Q: The target is the bacterial UPF0225 protein D7I43_26390, with this sequence: MGTVAKRGRRSSAPGDRAAPCPCGSGGPYARCCGPLHRGEVDAATAEALMRSRFSAFAVGDAGYLLRSWHERTRPARITLDPDRRWTRLEILATDRGGLLDTVGAVEFRAHYRAAGRPGTLTERSRFVRADGRWVYLDAEPG

The starting minibinder is: MKKIKKILKEIFKYLKFFYKYGNPKEFEYLIEKYKEYIKKGKYEKFLKYLKNFYEKNFNNKGP

Predicted complex (target, then binder):
């Protein structure tokens, strides 16, 4: 837990300040998901958390993924697949997850390339507020 | 009833795996979910839930 903020610098190399955020929000990483990865702010909504977690997969920030995961469902460690490059996130639907909610769900389609081939992952992820912060809980079965 | 027996056997295989390699809070949560699904007779859905949970937590399959 204490080392999570240190890992947020991996994807934001000094020369990449203008790099677009992987989450697709339209802004640069440094002003979009970067502050969340560095622990400077918390996600205000379940959708914002979903976007920040996609970005963390894209930039390789395993510490942020663990920190933003509900303690009851969190794995002991995360080893990100180096052969899978996450390229684009589509938010398909949201259910609750707003500023005043304590639960929410986000349906999304995440695009990736593996072994030079494109692929997608479509899921409906559940999120809850734990101690005032949005965290990832689990994926709903289909 | 052979189908449900097979499904339960696979469910317990996953639960034993999580008991051995997961943390106690994780296992406790999965037992709560087991009780919820089984009360409603949703054996296949719980197995699917466990498979997704495994893929997310141990294979890091994606966001």
């Amino acid at each position: 837990m204490g080392t999570v903020a240190k890992r947020g610098r991996r994807s934001s190399a000094p020369g990449d300040r203008a790099a677009p955020c992987p989450c697709g929000s339209g802004g640069p990483y440094a002003r979009c998901c970067g502050p969340l990865h560095r622990g400077e702010v918390d996600a205000a909504t379940a959708e914002a958390l979903m976007r920040s977690r996609f970005s963390a997969f894209a930039v390789g920030d395993a510490g942020y993924l663990l920190r933003s995961w509900h303690e009851r469902t969190r794995p002991a460690r995360i080893t990100l697949d180096p052969d899978r490059r996450w390229t684009r996130l589509e938010i398909l639907a949201t259910d609750r997850g707003g500023l005043l909610d304590t639960v929410g769900a986000v349906e999304f389609r995440a695009h990736y390339r593996a072994a030079g081939r494109p692929g997608t992952l479509t899921e409906r992820s559940r999120f809850v507020r734990a101690d005032g912060r949005w965290v990832y809980l689990d994926a709903e079965p289909g | 009833m052979k189908k449900i027996k097979k499904i339960l056997k696979e469910i317990f295989k996953y639960l034993k795996f999580f008991y051995k390699y997961g943390n106690p809070k994780e296992f406790e949560y999965l037992i709560e979910k087991y009780k919820e699904y089984i009360k409603k007779g949703k054996y296949e859905k719980f197995l699917k839930y466990l498979k997704n949970f495994y893929e997310k937590n141990f294979n890091n399959k994606g966001p």

A: All the structures and outcomes here are computed predictions, not experimental measurements.

Q: In the binder, do E to N at position 32 and K to E at position 33 improve complementarity with the target?

A: No, predicted binding worsens. Binder E32 forms a salt bridge with target R72, while binder K33 sits near the like-charged target R126. Losing the bridge may outweigh relieving the repulsion, but the mutant has no reliable pose to confirm that. The starting design remains the current lead.

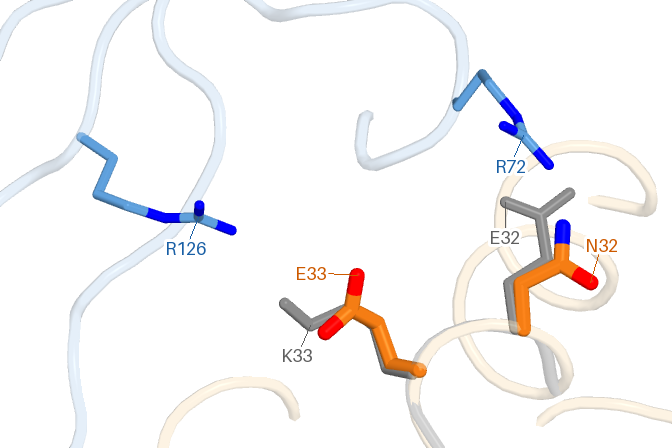
E to N at position 32 and K to E at position 33 near target R72 and R126, with old side chains gray, new ones orange and target residues blue. These views use one predicted model apiece and draw its polar contacts as dashes; a bond that most other predictions lack is treated as absent in the text.

Q: So if I introduce N to R at position 60, K to W at position 61 and G to F at position 62, does binding go down?

A: Yes, it is predicted to drop. In the binder's tail, N60 lies against target I78 and T79 and hydrogen-bonds to the latter's backbone. Three larger residues may crowd this region, though their placement is uncertain.

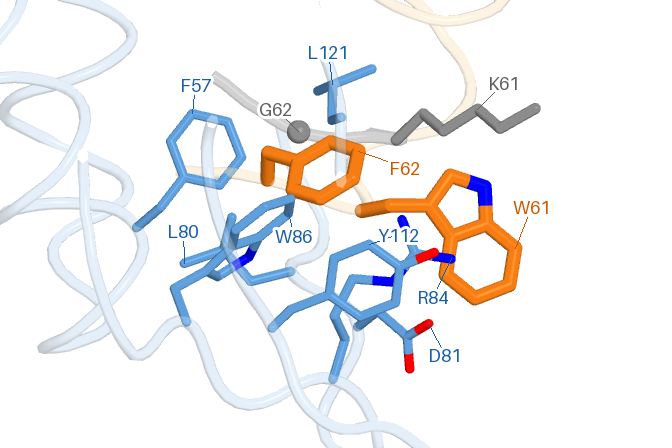
K to W at position 61 and G to F at position 62, near target F57, R84 and W86.

Q: Could Y to F at position 29 and K to Q at position 45 cost the binder some grip?

A: Yes, the modelled grip loosens. Y29, in the binder's second helix, hydrogen-bonds to target R126 and D138, whereas binder K45 only grazes target P141. Phenylalanine lacks the hydroxyl for those bonds, a plausible cause, but the pose is unresolved and neither mutation appears alone.

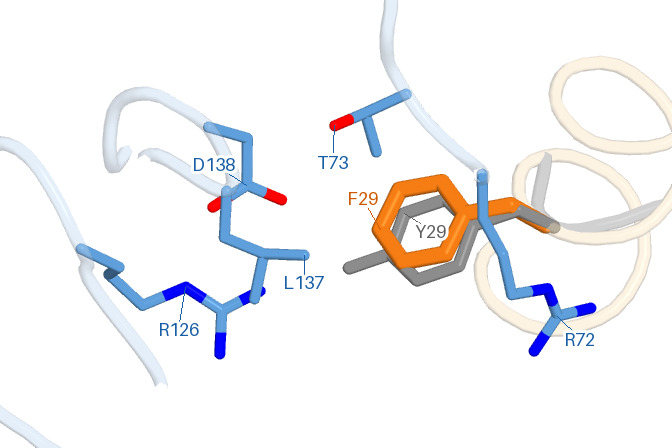
Y to F at position 29, near target R72, R126 and D138.

Q: What's the binding outcome of E to Y at position 28 and Y to I at position 49?

A: A predicted reduction, with no dependable pose. Y49, in the binder's third helix, hydrogen-bonds to target D138 and rests against target P141. Isoleucine offers neither hydroxyl nor ring, which may matter more than binder E28's faint contact with target R72.

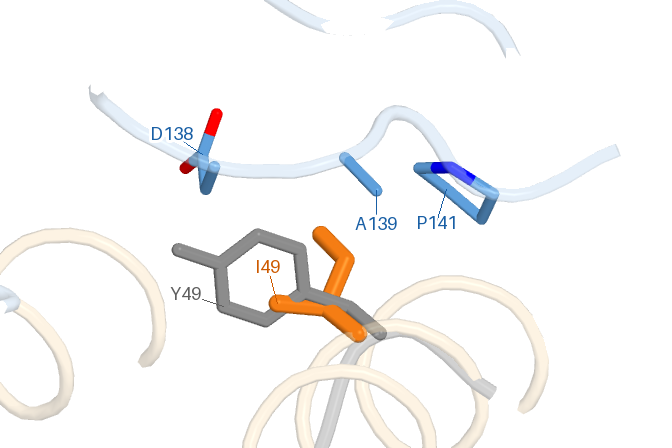
Y to I at position 49, near target D138 and P141.

Q: Could Y to F at position 49 and F to L at position 53 give a tighter hold?

A: No, a looser hold is expected. Position 49 keeps its ring but loses the hydroxyl that bonds to target D138, and position 53 loses the ring lying against target T73. Either could matter; the new contacts are uncertain.

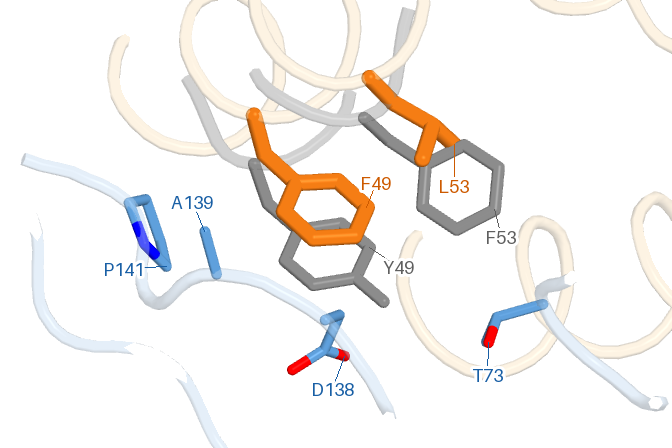
Y to F at position 49 and F to L at position 53, near target T73 and D138.

Q: Do E to G at position 32 and K to Y at position 61 improve complementarity?

A: No, computed binding worsens, and no clear pose emerges. Glycine cannot keep the salt bridge to target R72 and may destabilize the binder's helix. Binder K61 bonds to target R84 through its own backbone, so tyrosine's effect is harder to judge.

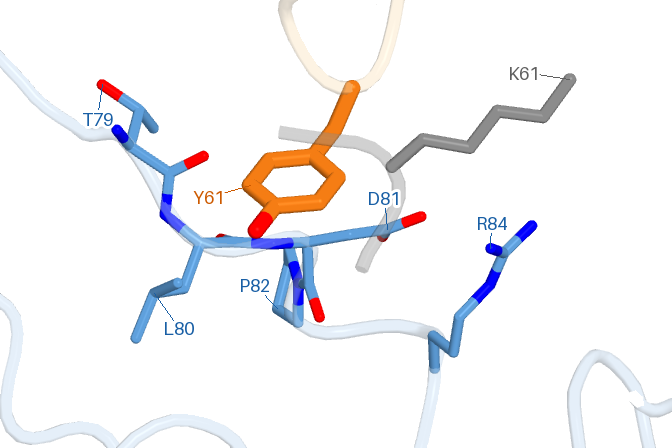
K to Y at position 61, near target D81 and R84.

Q: If I introduce E to D at positions 26 and 28 and P to V at position 63, does binding go down?

A: Yes, it drops in the prediction. Both binder glutamates contact the target only lightly, but binder P63 nestles among target M50, F54, F57 and W86. Its compact ring may suit that hydrophobic pocket better than valine, though the mutant cannot be placed reliably.

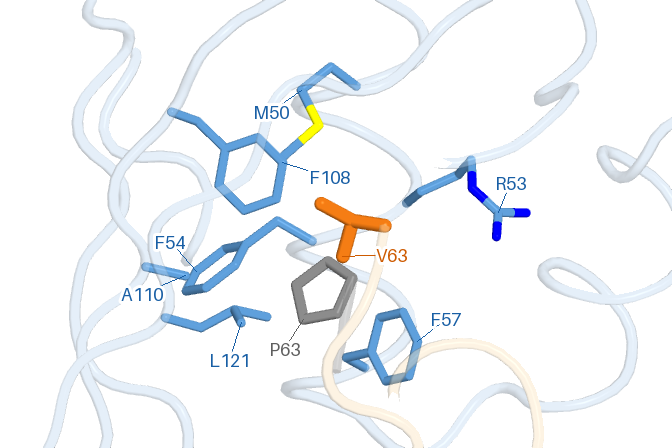
P to V at position 63, near target M50, F54 and F57.

Q: Could E to D at position 26, N to T at position 60 and G to V at position 62 cost some grip?

A: Yes, the predicted grip loosens, and the pose is uncertain. Threonine may miss binder N60's hydrogen bond to target T79. Valine also restricts the tail and adds bulk where glycine skims target F57, W86 and L121.

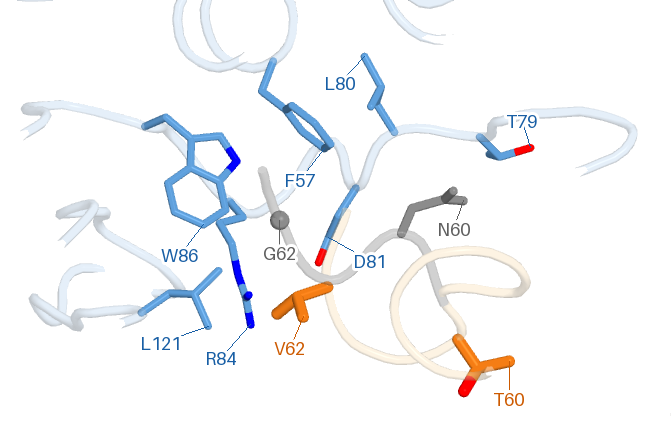
N to T at position 60 and G to V at position 62, near target F57, T79 and W86.

Q: What's the outcome of N to I at position 52 and K to I at position 61?

A: A large improvement in predicted binding. Binder N52 has no stable contact, whereas I52 meets target P141, a suitable nonpolar partner. Binder I61 keeps the backbone bond to target R84, and binder K56 gains packing against target E123. The added packing may explain the gain, but neither mutation is isolated. This mutant becomes the current lead.

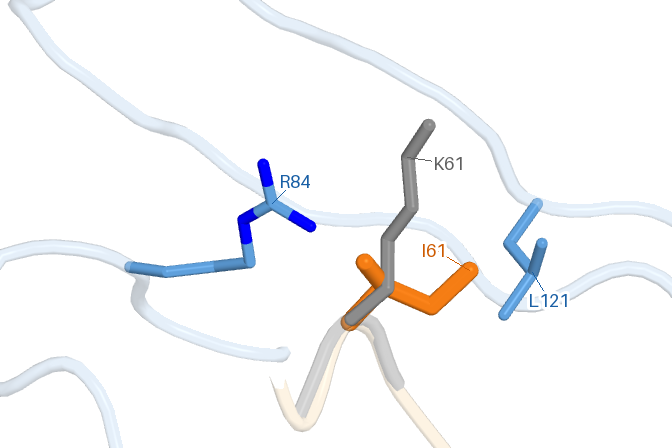
K to I at position 61, near target R84 and L121.

Q: Could K to Y at position 25 and N to G at position 60 tighten the hold?

A: No, the modelled hold is looser. Binder K25's salt bridge with target E71 gives way to a glancing tyrosine contact with target R72. Glycine gives up packing against target I78 and the bond to target T79. Both losses may contribute.

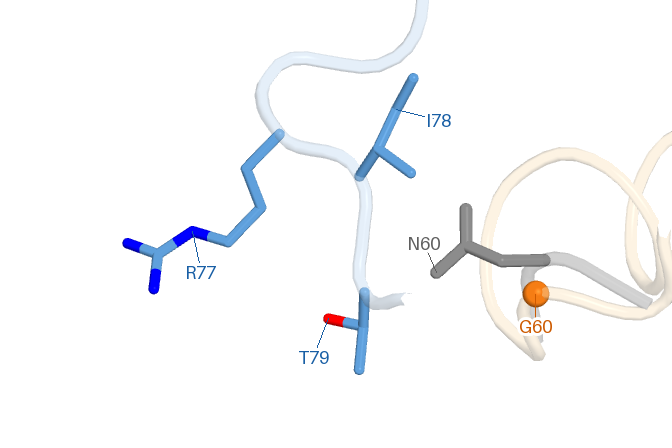
N to G at position 60, near target I78 and T79.

Q: Do E to N at position 28 and G to K at position 62 improve complementarity?

A: No, predicted binding worsens sharply. Binder E28 only brushes target R72, while binder G62 lies beside target F57, W86 and L121. A long, charged lysine probably suits those hydrophobic neighbors poorly, although there is no trustworthy pose to show it.

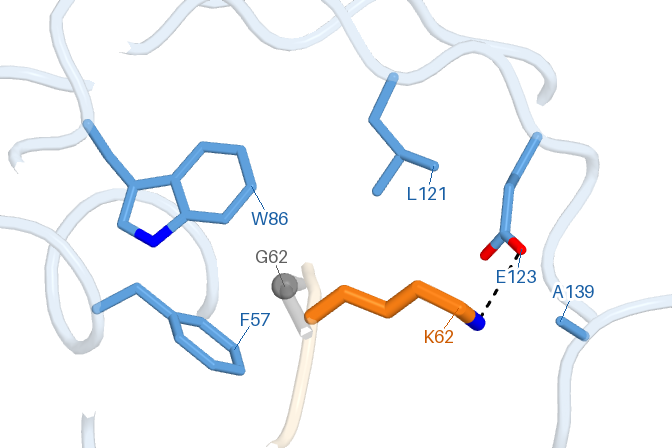
G to K at position 62, near target F57, W86 and L121.

Q: If I introduce N to E at position 23, K to Y at position 25 and E to Q at position 26, does binding go down?

A: No, it is predicted to go up. Position 23 trades a hydrogen bond to target R74's backbone for packing against target A76. Binder Y25 gives up the salt bridge but lies against target E71 and R72, and both it and binder Q26 bond to target R74's backbone. The same tyrosine appears in an earlier, lower-ranked mutant, so its value may depend on the accompanying mutations. All three join the current lead.

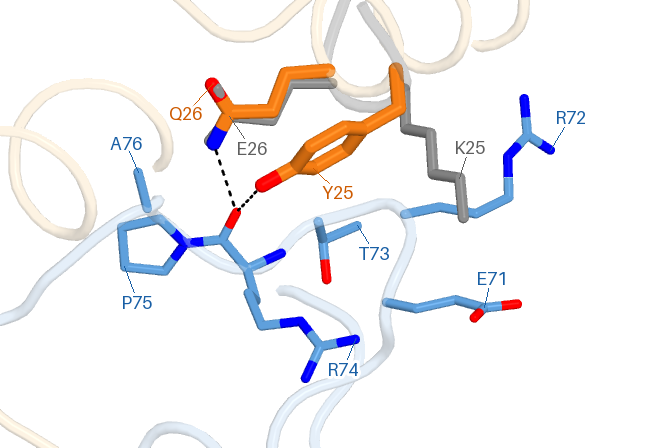
K to Y at position 25 and E to Q at position 26, near target E71, R72 and R74.

Q: Could E to R at position 23 and E to D at position 28 cost some grip?

A: Yes, the computed grip loosens. Binder R23 adds hydrogen bonds to the backbone of target E71 and R74, but brings its positive charge near the latter's. Binder Y25 loses its bond to target R74, while position 28 stays marginal. Repulsion and that loss may outweigh the additions.

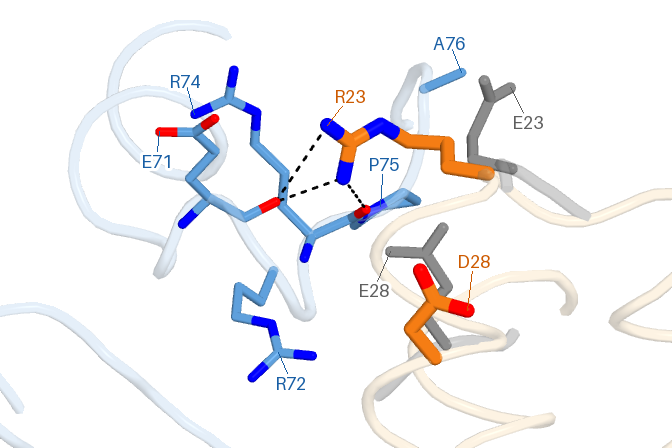
E to R at position 23 and E to D at position 28, near target E71, R72 and R74.

Q: What's the outcome of K to E at position 45, F to V at position 58 and N to G at position 60?

A: No meaningful shift in predicted binding, so the current lead stays. Position 45 loses only faint contacts, and position 58 has no stable ones either way. The tail's hydrogen bonds to target T79 and R84 disappear, and the contacts don't explain why that is tolerated.

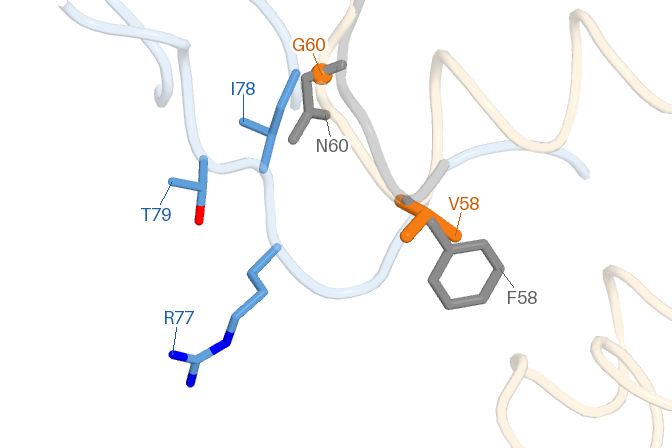
F to V at position 58 and N to G at position 60, with target R77, I78 and T79.

Q: Could G to I at position 22 and F to V at position 58 give a tighter hold?

A: Yes, a tighter hold is predicted. Neither position steadily touches the target before or after, so the effect is presumably indirect. Binder Y25 and Q26 gain hydrogen bonds to target E71's backbone, and Y25's own backbone bonds to target R72. Meanwhile, Y25 releases target R74 and binder E23 leaves target A76. Replacing glycine may reshape the binder's loop, but the credit cannot be divided. Both mutations enter the current lead.

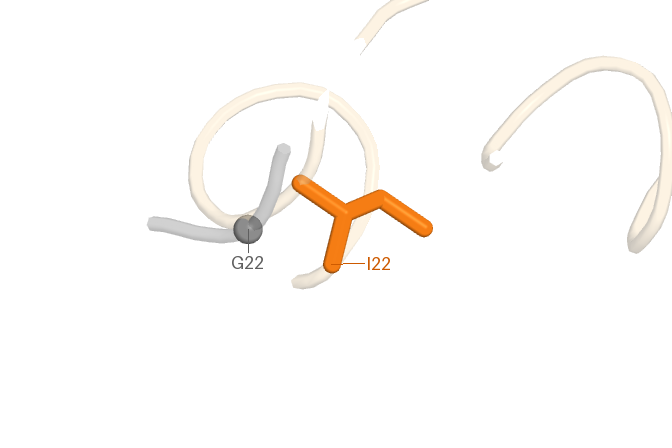
G to I at position 22, with no target residue close enough to draw.

Q: Do Y to D at position 49, F to L at position 53 and P to M at position 63 improve complementarity?

A: No, modelled binding becomes far worse, with no reliable pose. Aspartate replaces a hydrogen-bond donor to target D138 with a charge likely to repel it. The rings against target T73 and in the hydrophobic pocket also go, so several anchors may fail together.

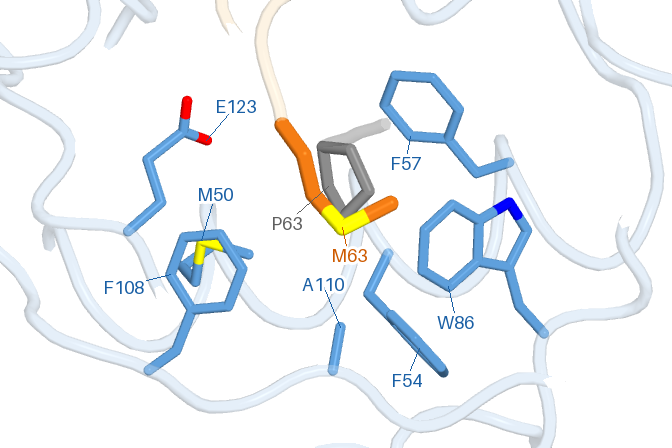
P to M at position 63, near target M50, F54, F57 and W86.

Q: If I introduce E to A at position 32 and K to N at position 48, does binding go down?

A: Yes, predicted binding drops. Alanine loses the salt bridge to target R72. Binder K48 lies against target P141 and bonds to its backbone, whereas the shorter asparagine hardly reaches it. Either loss could be responsible.

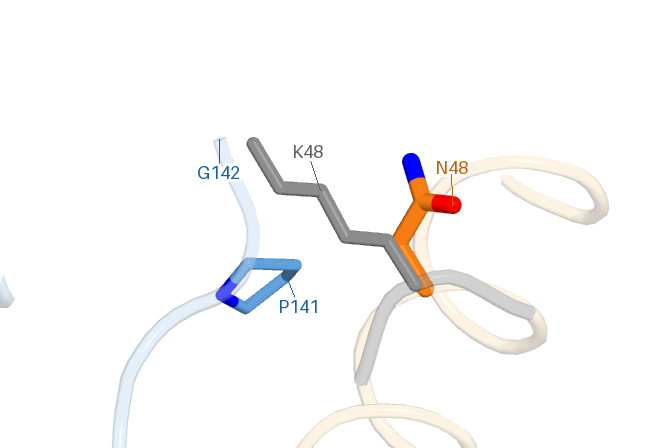
K to N at position 48, near target P141 and G142.

Q: Could K to R at position 45 and I to G at position 61 cost some grip?

A: Yes, the grip is expected to loosen. Arginine stays against target P141, shifting the hydrogen bond from target G142's backbone to P141's. Glycine loses the backbone bond to target R84, perhaps through added flexibility. Bonds from binder Y25 and Q26 also rearrange, which obscures the cause.

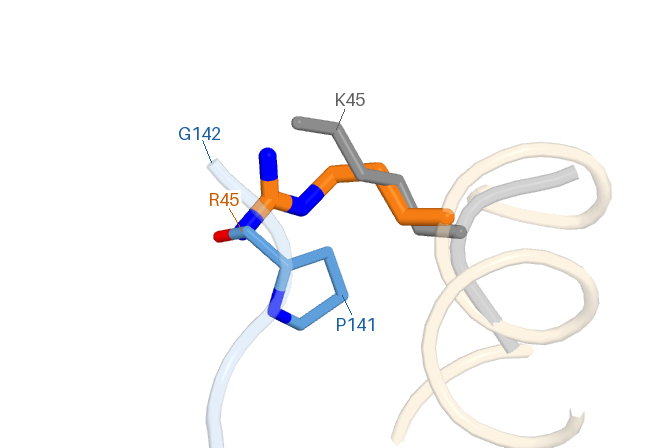
K to R at position 45, near target P141 and G142.

Q: Which design comes out best overall?

A: The current lead, carrying G to I at position 22, N to E at 23, K to Y at 25, E to Q at 26, N to I at 52, F to V at 58 and K to I at 61. Its interface is confidently modelled, and its predicted binding is far better than the starting design's. Its sequence is: MKKIKKILKEIFKYLKFFYKYIEPYQFEYLIEKYKEYIKKGKYEKFLKYLKIFYEKNVNNIGP

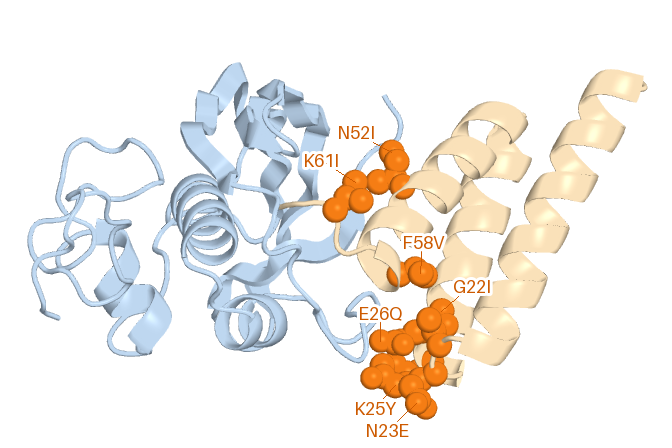
The whole final complex, with the target pale blue, the binder pale orange and side chains that differ from the start as orange spheres.

Q: What does this target want from a binder?

A: The predictions favor binder Y25 and Q26 packing and hydrogen-bonding along the target loop from E71 to R74, with glutamates at binder positions 28 and 32 pairing with target R72. They favor tyrosines at 29 and 49 for bonding to target D138, an aromatic ring at 53 against target T73, and long lysines at 45 and 48 reaching target P141. Isoleucines at 52 and 61 are favored as a pair, although position 52 shows no steady contact in the final complex. The tail fares best with a small glycine at 62 and a compact proline at 63 in the target's hydrophobic pocket.

Because mutations always come in groups, these preferences are inferences. On that basis, the predictions argue against removing the acid at binder position 32 or the hydroxyls at 29 and 49, placing positive charge beside target R74, and putting glycine at binder position 61 or bulk at 62.